Q: How can a small helical binder cover a patch of nonpolar side chains while satisfying the charged and polar groups around it? The target here is the ATP synthase epsilon chain from Verrucomicrobiales.

Its sequence is: MLHLEIVTPEKKIFSDTVEDVYLPGEDGEMGVLSLHAALVTVLKPGELRYQKDGETIELAIGAGFAEVAQDKLIILTDMALDDEQIDIEKAEEAIKRAEEALKLHEGDDPQHTAQLELTIAKNIFAIEFKRKRRKSI

The 67-residue starting minibinder is: MLTKKEKIEKEYKEKKENREYMIEVLERIFAIAKKQGEDSPKQKKGINRIRKKAIELSDKAIEEVLQ

Modelled complex:
């Protein structure tokens, strides 16, 4: 059993005990054992999954961090949404704006470029996440 | 039973507490990365960028409660 917290700047999304967690690490999906070894892990935009009461819950998350101490796992991310919360039109607009910003700042600050690319990646993933789940139902 | 004023004050307090908690966790993450002796300017800049963005978004969420 593991205490999972998912925190965004706007609010704490989730705080409860869960049976298992999988996170989108830099080199691929990471489970609980890998997270304990790392203590702090950098997260890419992608899928967070956790198992609670025999159910698997899936969320689209943005870039962030995971911190593990003992039996507590804290996820900090700028987005944590299920498929119903995702607005494809809004996500497409965010991608378009970020792509235009990349063109205007071509060759500029690499950190700003990296942030824009992460914004594009999280919104692309969110769109694919929502479309995939709707077709599977 | 909560009045409209009491609901706004509760939401404001909750968002302020969330901001403080988020900052506390971010400071721990930064300290851990520093203590591990990793001399990685990219990782340090990434942490600082996310910290800055997170504070900005949290301040915006608090401001929206007061409107």
């Amino acid at each position: 059993m593991l205490h999972l917290e998912i925190v965004t700047p706007e609010k704490k999304i989730f705080s409860d005990t869960v049976e298992d967690v999988y996170l989108p690490g830099e080199d691929g999906e990471m489970g609980v054992l890998s997270l304990h070894a790392a203590l702090v892990t950098v997260l890419k935009p992608g899928e967070l999954r956790y198992q609670k009461d025999g159910e698997t819950i899936e969320l689209a998350i943005g870039a962030g961090f995971a911190e593990v101490a003992q039996d507590k796992l804290i996820i900090l991310t700028d987005m944590a949404l299920d498929d119903e919360q995702i607005d494809i039109e809004k996500a497409e607009e965010a991608i378009k704006r970020a792509e235009e910003a990349l063109k205007l700042h071509e060759g500029d600050d690499p950190q700003h470029t990296a942030q824009l690319e992460l914004t594009i990646a999280k919104n692309i993933f969110a769109i694919e996440f929502k479309r995939k789940r709707r077709k599977s139902i | 039973m909560l009045t409209k004023k009491e609901k706004i004050e509760k939401e404001y307090k909750e968002k302020k507490e969330n901001r403080e908690y988020m900052i506390e966790v971010l400071e721990r993450i930064f300290a851990i990365a520093k203590k591990q002796g990793e001399d990685s300017p990219k990782q340090k800049k990434g942490i600082n960028r996310i910290r800055k963005k997170a504070i900005e978004l949290s301040d915006k969420a608090i401001e929206e409660v007061l409107q």

A: The binder lays two helices across target Pro9, Val40, Phe65 and Leu76, with polar contacts around the rim. All the structures and binding effects discussed here are computed predictions, with no laboratory measurement behind them.

Q: Is it true that Tyr21Arg in the binder would leave binding unaffected?

A: No, predicted binding drops. In the first helix, Tyr21 hydrogen-bonds to target Glu5 and rests against Glu5, Val7 and Lys12. Arginine forms a salt bridge with that glutamate, but gives up the ring's packing and brings positive charge near target Lys72. Those costs probably outweigh the bridge, and the start remains the working design.

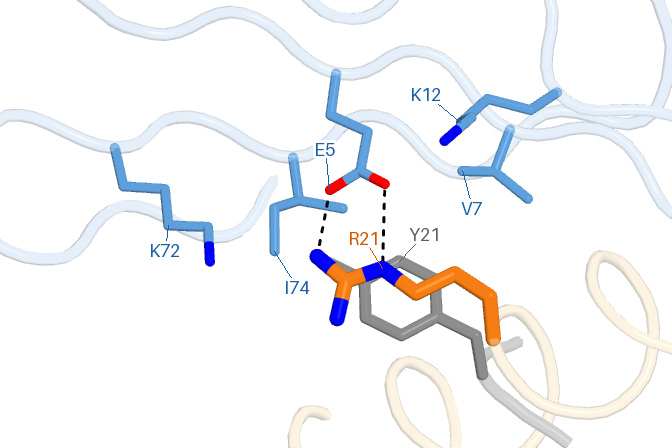
Tyr21Arg, with the old side chain gray, the new one orange, and target Glu5, Val7, Lys12, Lys72 and Ile74 blue. Each close-up shows one of several predicted models, with close polar atoms joined by dashes; the discussion ignores those that don't recur across predictions.

Q: If we introduce Ile47Lys, should we expect the binder to improve?

A: No, expect a decline. Ile47, in the second helix, lies against target Phe65, whereas lysine finds no lasting partner. An aromatic surface is likely better covered by a branched hydrocarbon than by a flexible chain whose charged tip needs water.

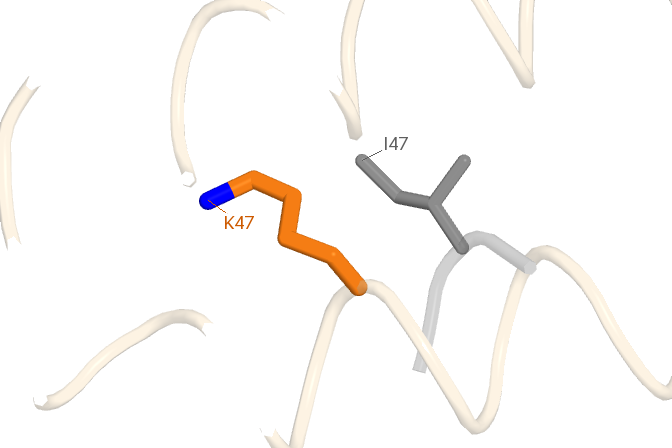
Ile47Lys, with the old binder overlaid on the new pose and no target residue near enough to draw.

Q: Does Lys15Glu improve binding, or is it a liability?

A: It's a predicted liability. From the first helix, Lys15 donates a hydrogen bond to the backbone of target Glu10. Glutamate cannot do the same and only grazes that residue. Having two acidic side chains nearby may add to the cost.

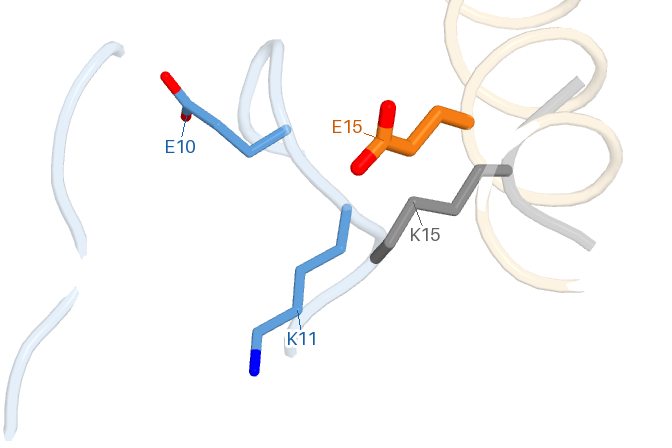
Lys15Glu beside target Glu10 and Lys11.

Q: Would Ala54Leu leave binding as it is?

A: No, predicted binding rises sharply. Ala54, in the second helix, hardly reaches target Pro9. Leucine settles against target Pro9, Phe65, Thr77 and Asp78, while binder Ile50 gains contact with target Ala63 and Gly64. The larger nonpolar side chain appears to fill a gap in the interface. This variant becomes the working design.

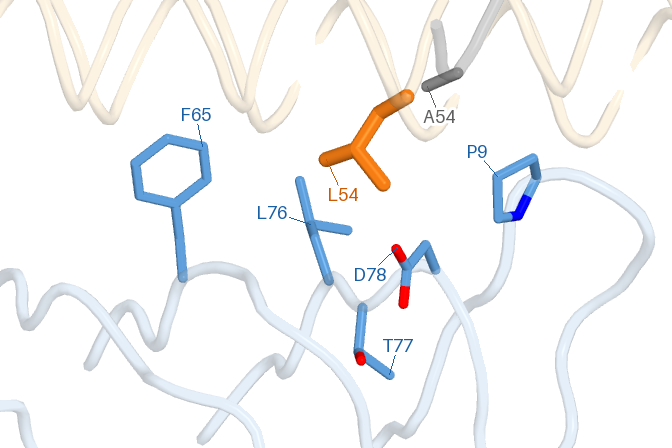
Ala54Leu among target Pro9, Phe65, Leu76, Thr77 and Asp78.

Q: Should we expect an improvement from adding Ser58Pro?

A: No, expect a steep decline. Ser58 sits against target Pro9, and proline loses that contact as the binder shifts. Binder Met22 and Ile32 gain contacts, but the Lys15 hydrogen bond goes, along with some packing by Arg49 and Ile50. This spot may need a small residue that fits the second helix, which proline, lacking a backbone amide hydrogen, tends to distort.

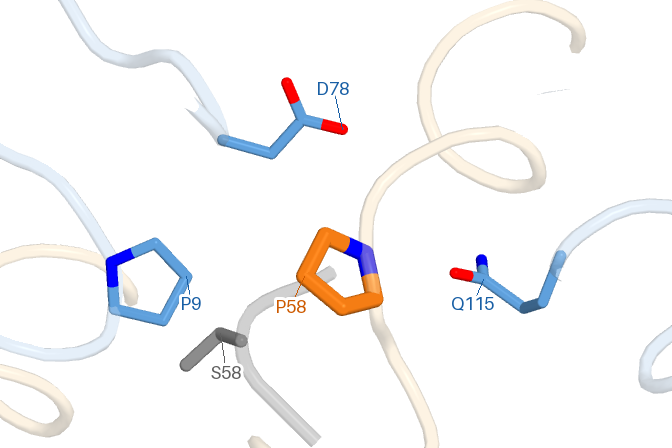
Ser58Pro with target Pro9, Asp78 and Gln115, the old binder overlaid on the new pose.

Q: Is Glu38Met a help or a liability?

A: It improves predicted binding. Glu38, in the binder's loop, has no stable target contact. Methionine brushes target Val40 and Val42, and binder Ile29 gains contact with target Leu76. With so light a touch from methionine, the benefit may lie in removing a charge beside a nonpolar patch. Met38 joins Leu54 in the working design.

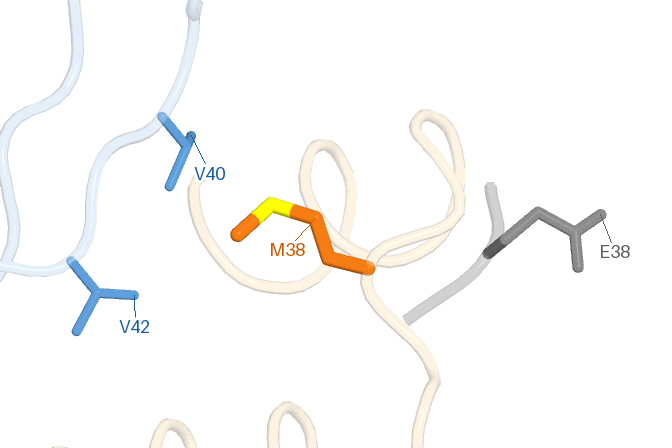
Glu38Met near target Val40 and Val42, the old binder overlaid on the new pose.

Q: Is it true that Arg51Ile would make no difference to binding?

A: Yes, modelled binding is essentially unaffected. Arg51, in the second helix, skims target Phe65, and isoleucine makes fuller contact with the ring. That chemical match brings no clear benefit, for reasons the contacts don't reveal, so Arg51 stays.

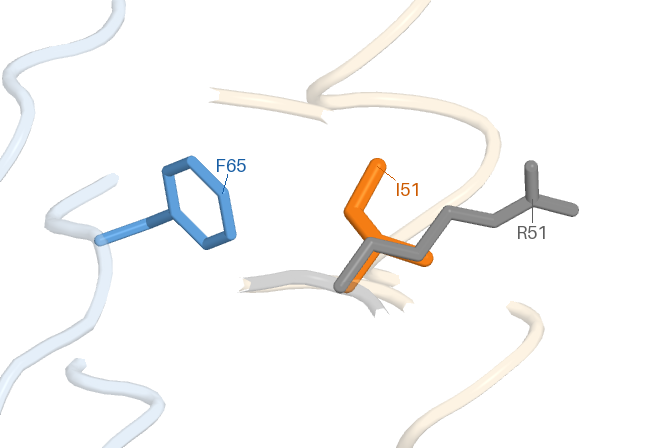
Arg51Ile next to target Phe65.

Q: If we introduce Leu26Lys, should the binder get better?

A: No, a decline is expected. Leu26 reaches from the first helix to target Phe65 and Leu76. Lysine keeps only a faint contact with the latter, although binder Leu54 now meets it too. The likely cost is trading nonpolar packing for a charge where water has little access.

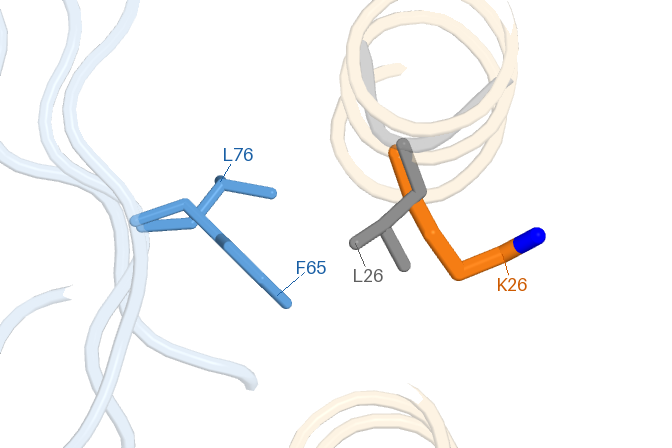
Leu26Lys facing target Phe65 and Leu76.

Q: Does Arg51Tyr strengthen binding or weaken it?

A: Neither; it's predicted to be neutral. Tyrosine only skims target Phe65, as arginine does, so the two rings gain little from being neighbours. With isoleucine also neutral, this position seems tolerant, and Arg51 is kept.

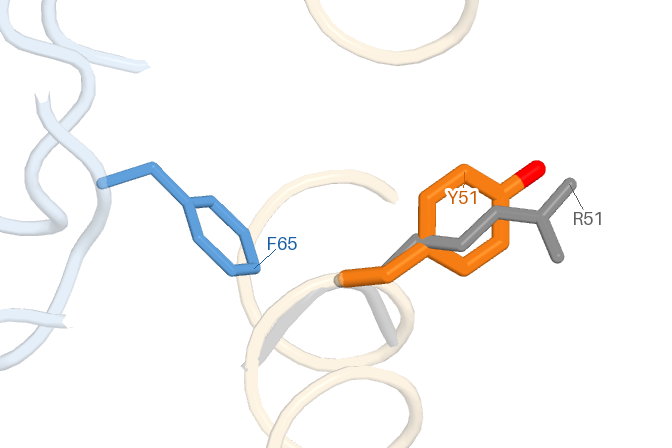
Arg51Tyr beside target Phe65.

Q: Would binding be unaffected by Met38Leu?

A: Yes, essentially, in the prediction. Leucine loses methionine's light touch on target Val40 and Val42, and binder Ile29 parts from target Leu76. Since those contacts seem dispensable, the earlier gain here plausibly comes from removing glutamate. The working design keeps Met38.

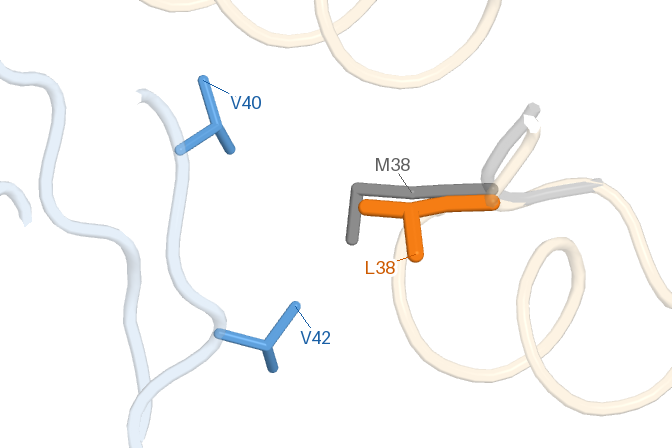
Met38Leu near target Val40 and Val42.

Q: Should we expect Leu57Val to improve the binder?

A: No, expect no meaningful change. Leu57, in the second helix, touches target Pro9 and Asp78, while the shorter valine holds only the proline. That nonpolar contact may be all this position needs. Leu57 stays.

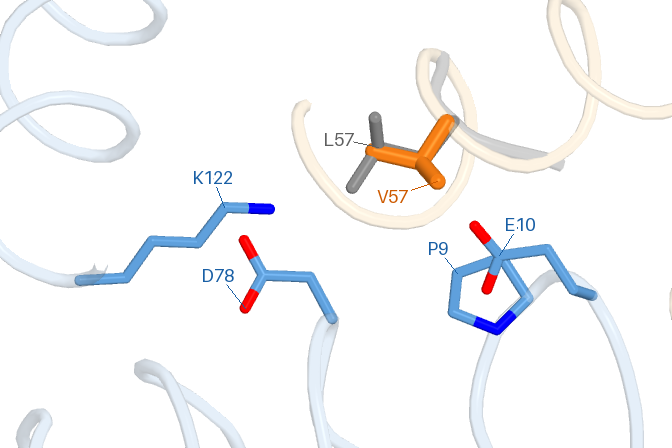
Leu57Val with target Pro9, Glu10, Asp78 and Lys122.

Q: Does Val25Ile improve binding, or does it hurt?

A: Neither; the computed effect is neutral. Both side chains reach from the first helix to target Ile74 and Leu76, and that leucine gains contact with binder Leu54 while losing binder Ile29. Valine apparently covers the spot well enough, and it is retained.

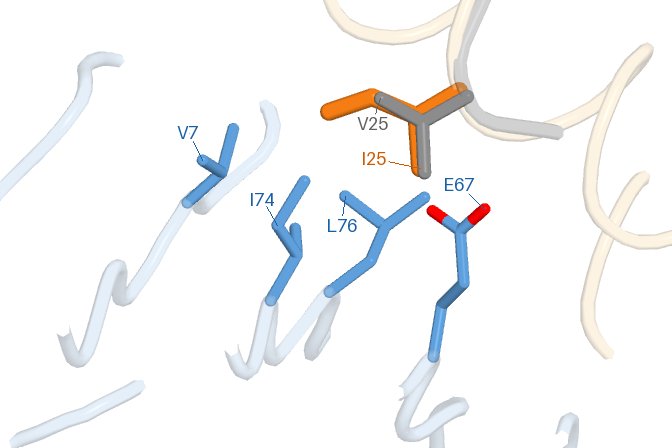
Val25Ile among target Val7, Glu67, Ile74 and Leu76.

Q: Is it true that Phe30Ile would leave binding unchanged?

A: Yes, predicted binding stays about the same. Phe30, in the first helix, only just reaches target Phe65, and isoleucine makes no persistent contact. There seems to be little interface to lose here. Phe30 remains.

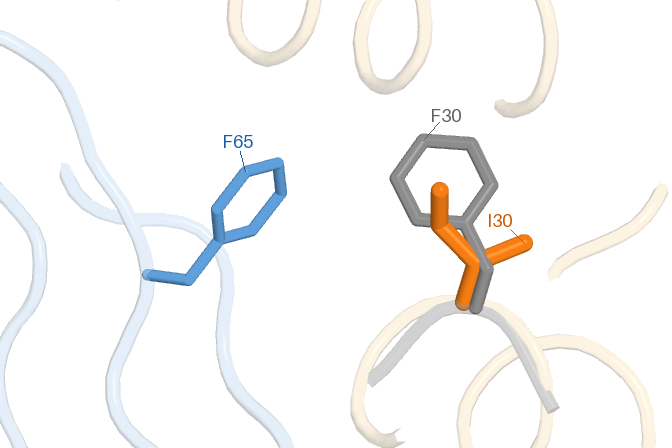
Phe30Ile near target Phe65.

Q: If we introduce Ser58Asp, is an improvement likely?

A: No, expect a large decline. Aspartate loses serine's contact with target Pro9. Binder Lys15 and Arg49 also lose hydrogen bonds to target Glu10 and Gln115, despite extra packing by binder Met22 and a new salt bridge from binder Lys42 to target Glu26. A charged group may fit poorly at this close approach, unsettling both helices.

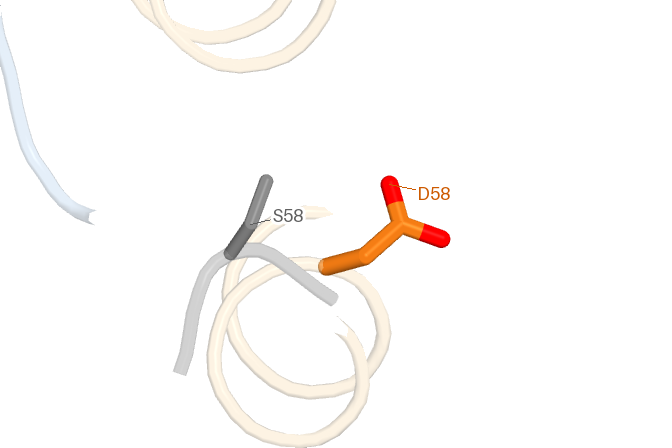
Ser58Asp, with the old binder overlaid on the new pose and no target residue within drawing range.

Q: Is Lys52Ser a benefit or a liability?

A: Neither; it's modelled as neutral. Lys52, in the second helix, leans on target Gln111. Serine merely grazes target Gln115, and binder Arg49 loses its backbone hydrogen bond to that residue. These rim contacts appear to count for little. Lys52 stays.

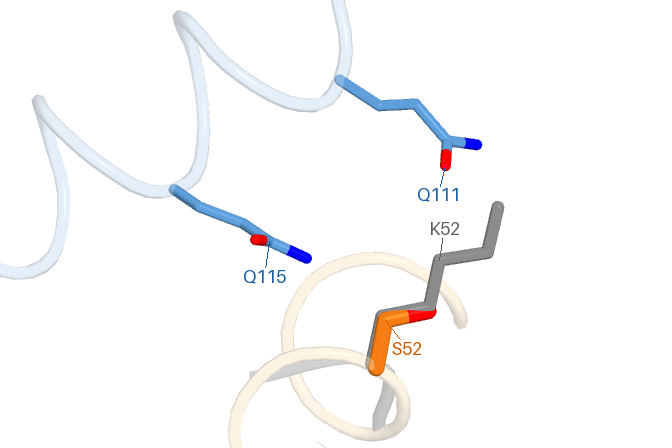
Lys52Ser beside target Gln111 and Gln115.

Q: Would Ile32Ala leave binding unaffected?

A: Yes, essentially no change is predicted. Ile32, in the first helix, contacts target Leu39, Val40 and Glu67. Alanine still meets the two nonpolar residues, which may explain why the extra bulk is dispensable. The working design retains Ile32.

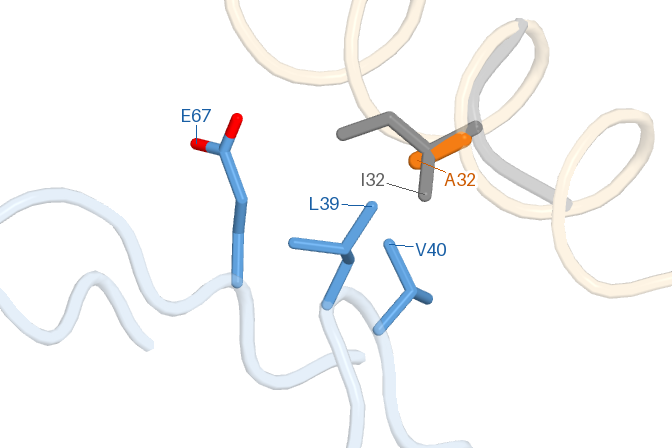
Ile32Ala with target Leu39, Val40 and Glu67.

Q: If we introduce Lys53Arg, should we expect a better binder?

A: Yes, an improvement is expected. From the second helix, Lys53 lies along target Gln115 and Leu118 and hydrogen-bonds to Thr119. Arginine keeps all this, adding a salt bridge to target Asp78 and a hydrogen bond to the backbone of Gln115. Its broad guanidinium group can serve several partners at once, which probably outweighs the nearby positive charge of target Lys122. Arg53 enters the working design.

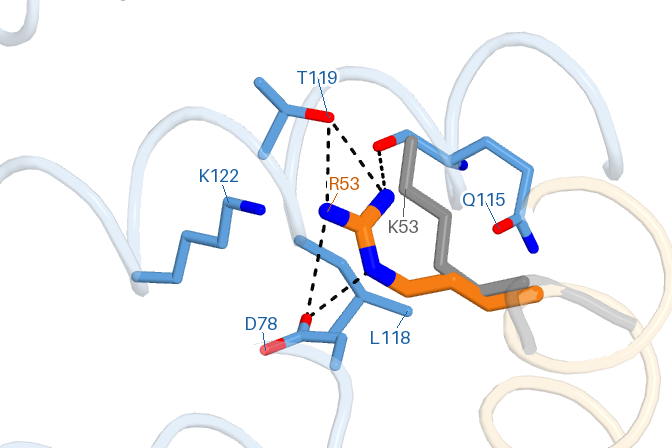
Lys53Arg among target Asp78, Gln115, Leu118, Thr119 and Lys122.

Q: Does Ser58Arg improve binding, or is it a liability?

A: It's a severe liability in the prediction. Arginine still touches target Pro9, and binder Lys15 and Met22 gain contacts. However, binder Gln36 loses its hydrogen bond to the backbone of target Ala38, and binder Leu57 leaves target Asp78. These changes don't fully explain so large a drop, though crowding at a spot suited to serine is plausible.

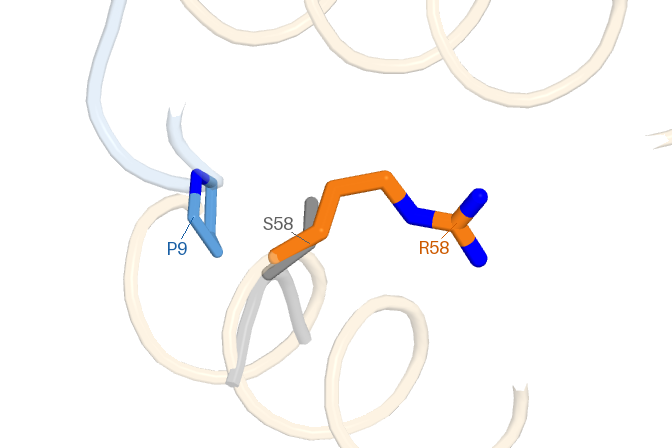
Ser58Arg next to target Pro9.

Q: Is it true that Met22Val would have no effect on binding?

A: Yes, computed binding is about the same. Met22, in the first helix, rests on target Pro9 and Leu76, whereas valine only brushes target Val7, Thr8 and Leu76. Binder Tyr21, Gln36 and Leu57 also lose contacts. Binder Leu54 newly reaches target Leu76 and may compensate, but the tolerance is largely unexplained. Met22 stays.

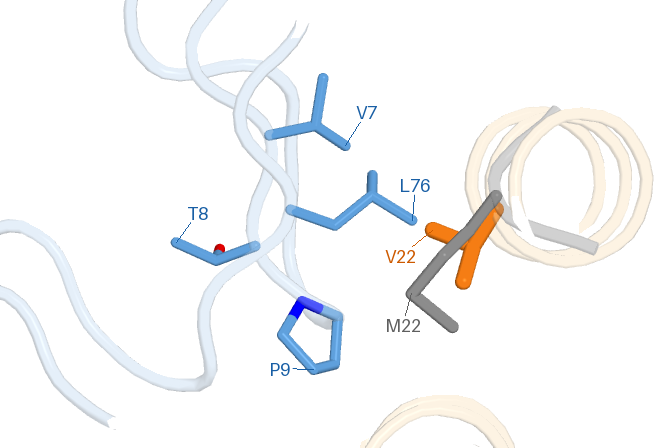
Met22Val among target Val7, Thr8, Pro9 and Leu76.

Q: Which design comes out best overall?

A: The one carrying Glu38Met, Lys53Arg and Ala54Leu. It is predicted to bind far better than the start, and its interface is modelled with confidence.

Its sequence is: MLTKKEKIEKEYKEKKENREYMIEVLERIFAIAKKQGMDSPKQKKGINRIRKRLIELSDKAIEEVLQ

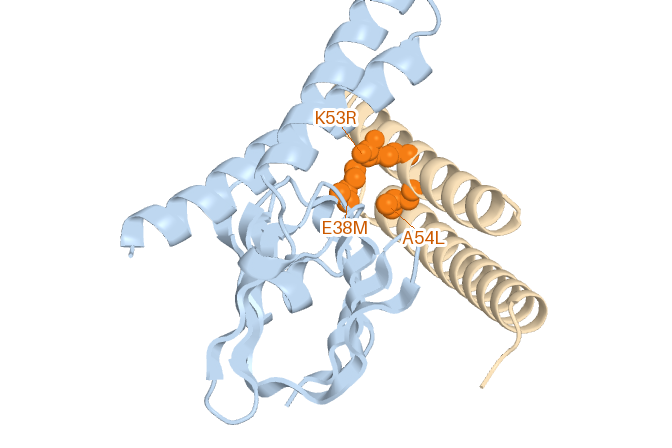
The final complex, with the target pale blue, the binder pale orange, and the side chains from Glu38Met, Lys53Arg and Ala54Leu as orange spheres.

Q: What does this target want from a binder?

A: The predictions favor a well-filled nonpolar core over target Pro9, Phe65 and Leu76. On the binder, leucine at 54 gives the largest gain, and Leu26 and Ile47 both fare better than lysine. Around that core, they favor Tyr21 for combining packing with a hydrogen bond, Lys15 for reaching the backbone of target Glu10, and Arg53 for linking target Asp78 to the neighbouring target helix. Binder loop position 38 does better with methionine or leucine than with glutamate.

They argue against charges in the core, arginine at 21 and glutamate at 15. Above all, they favor keeping the small Ser58 against target Pro9, since proline, aspartate and arginine each carry a large predicted cost. Binder positions 22, 25, 30, 32, 51, 52 and 57 tolerate the individual substitutions considered, without a clear gain.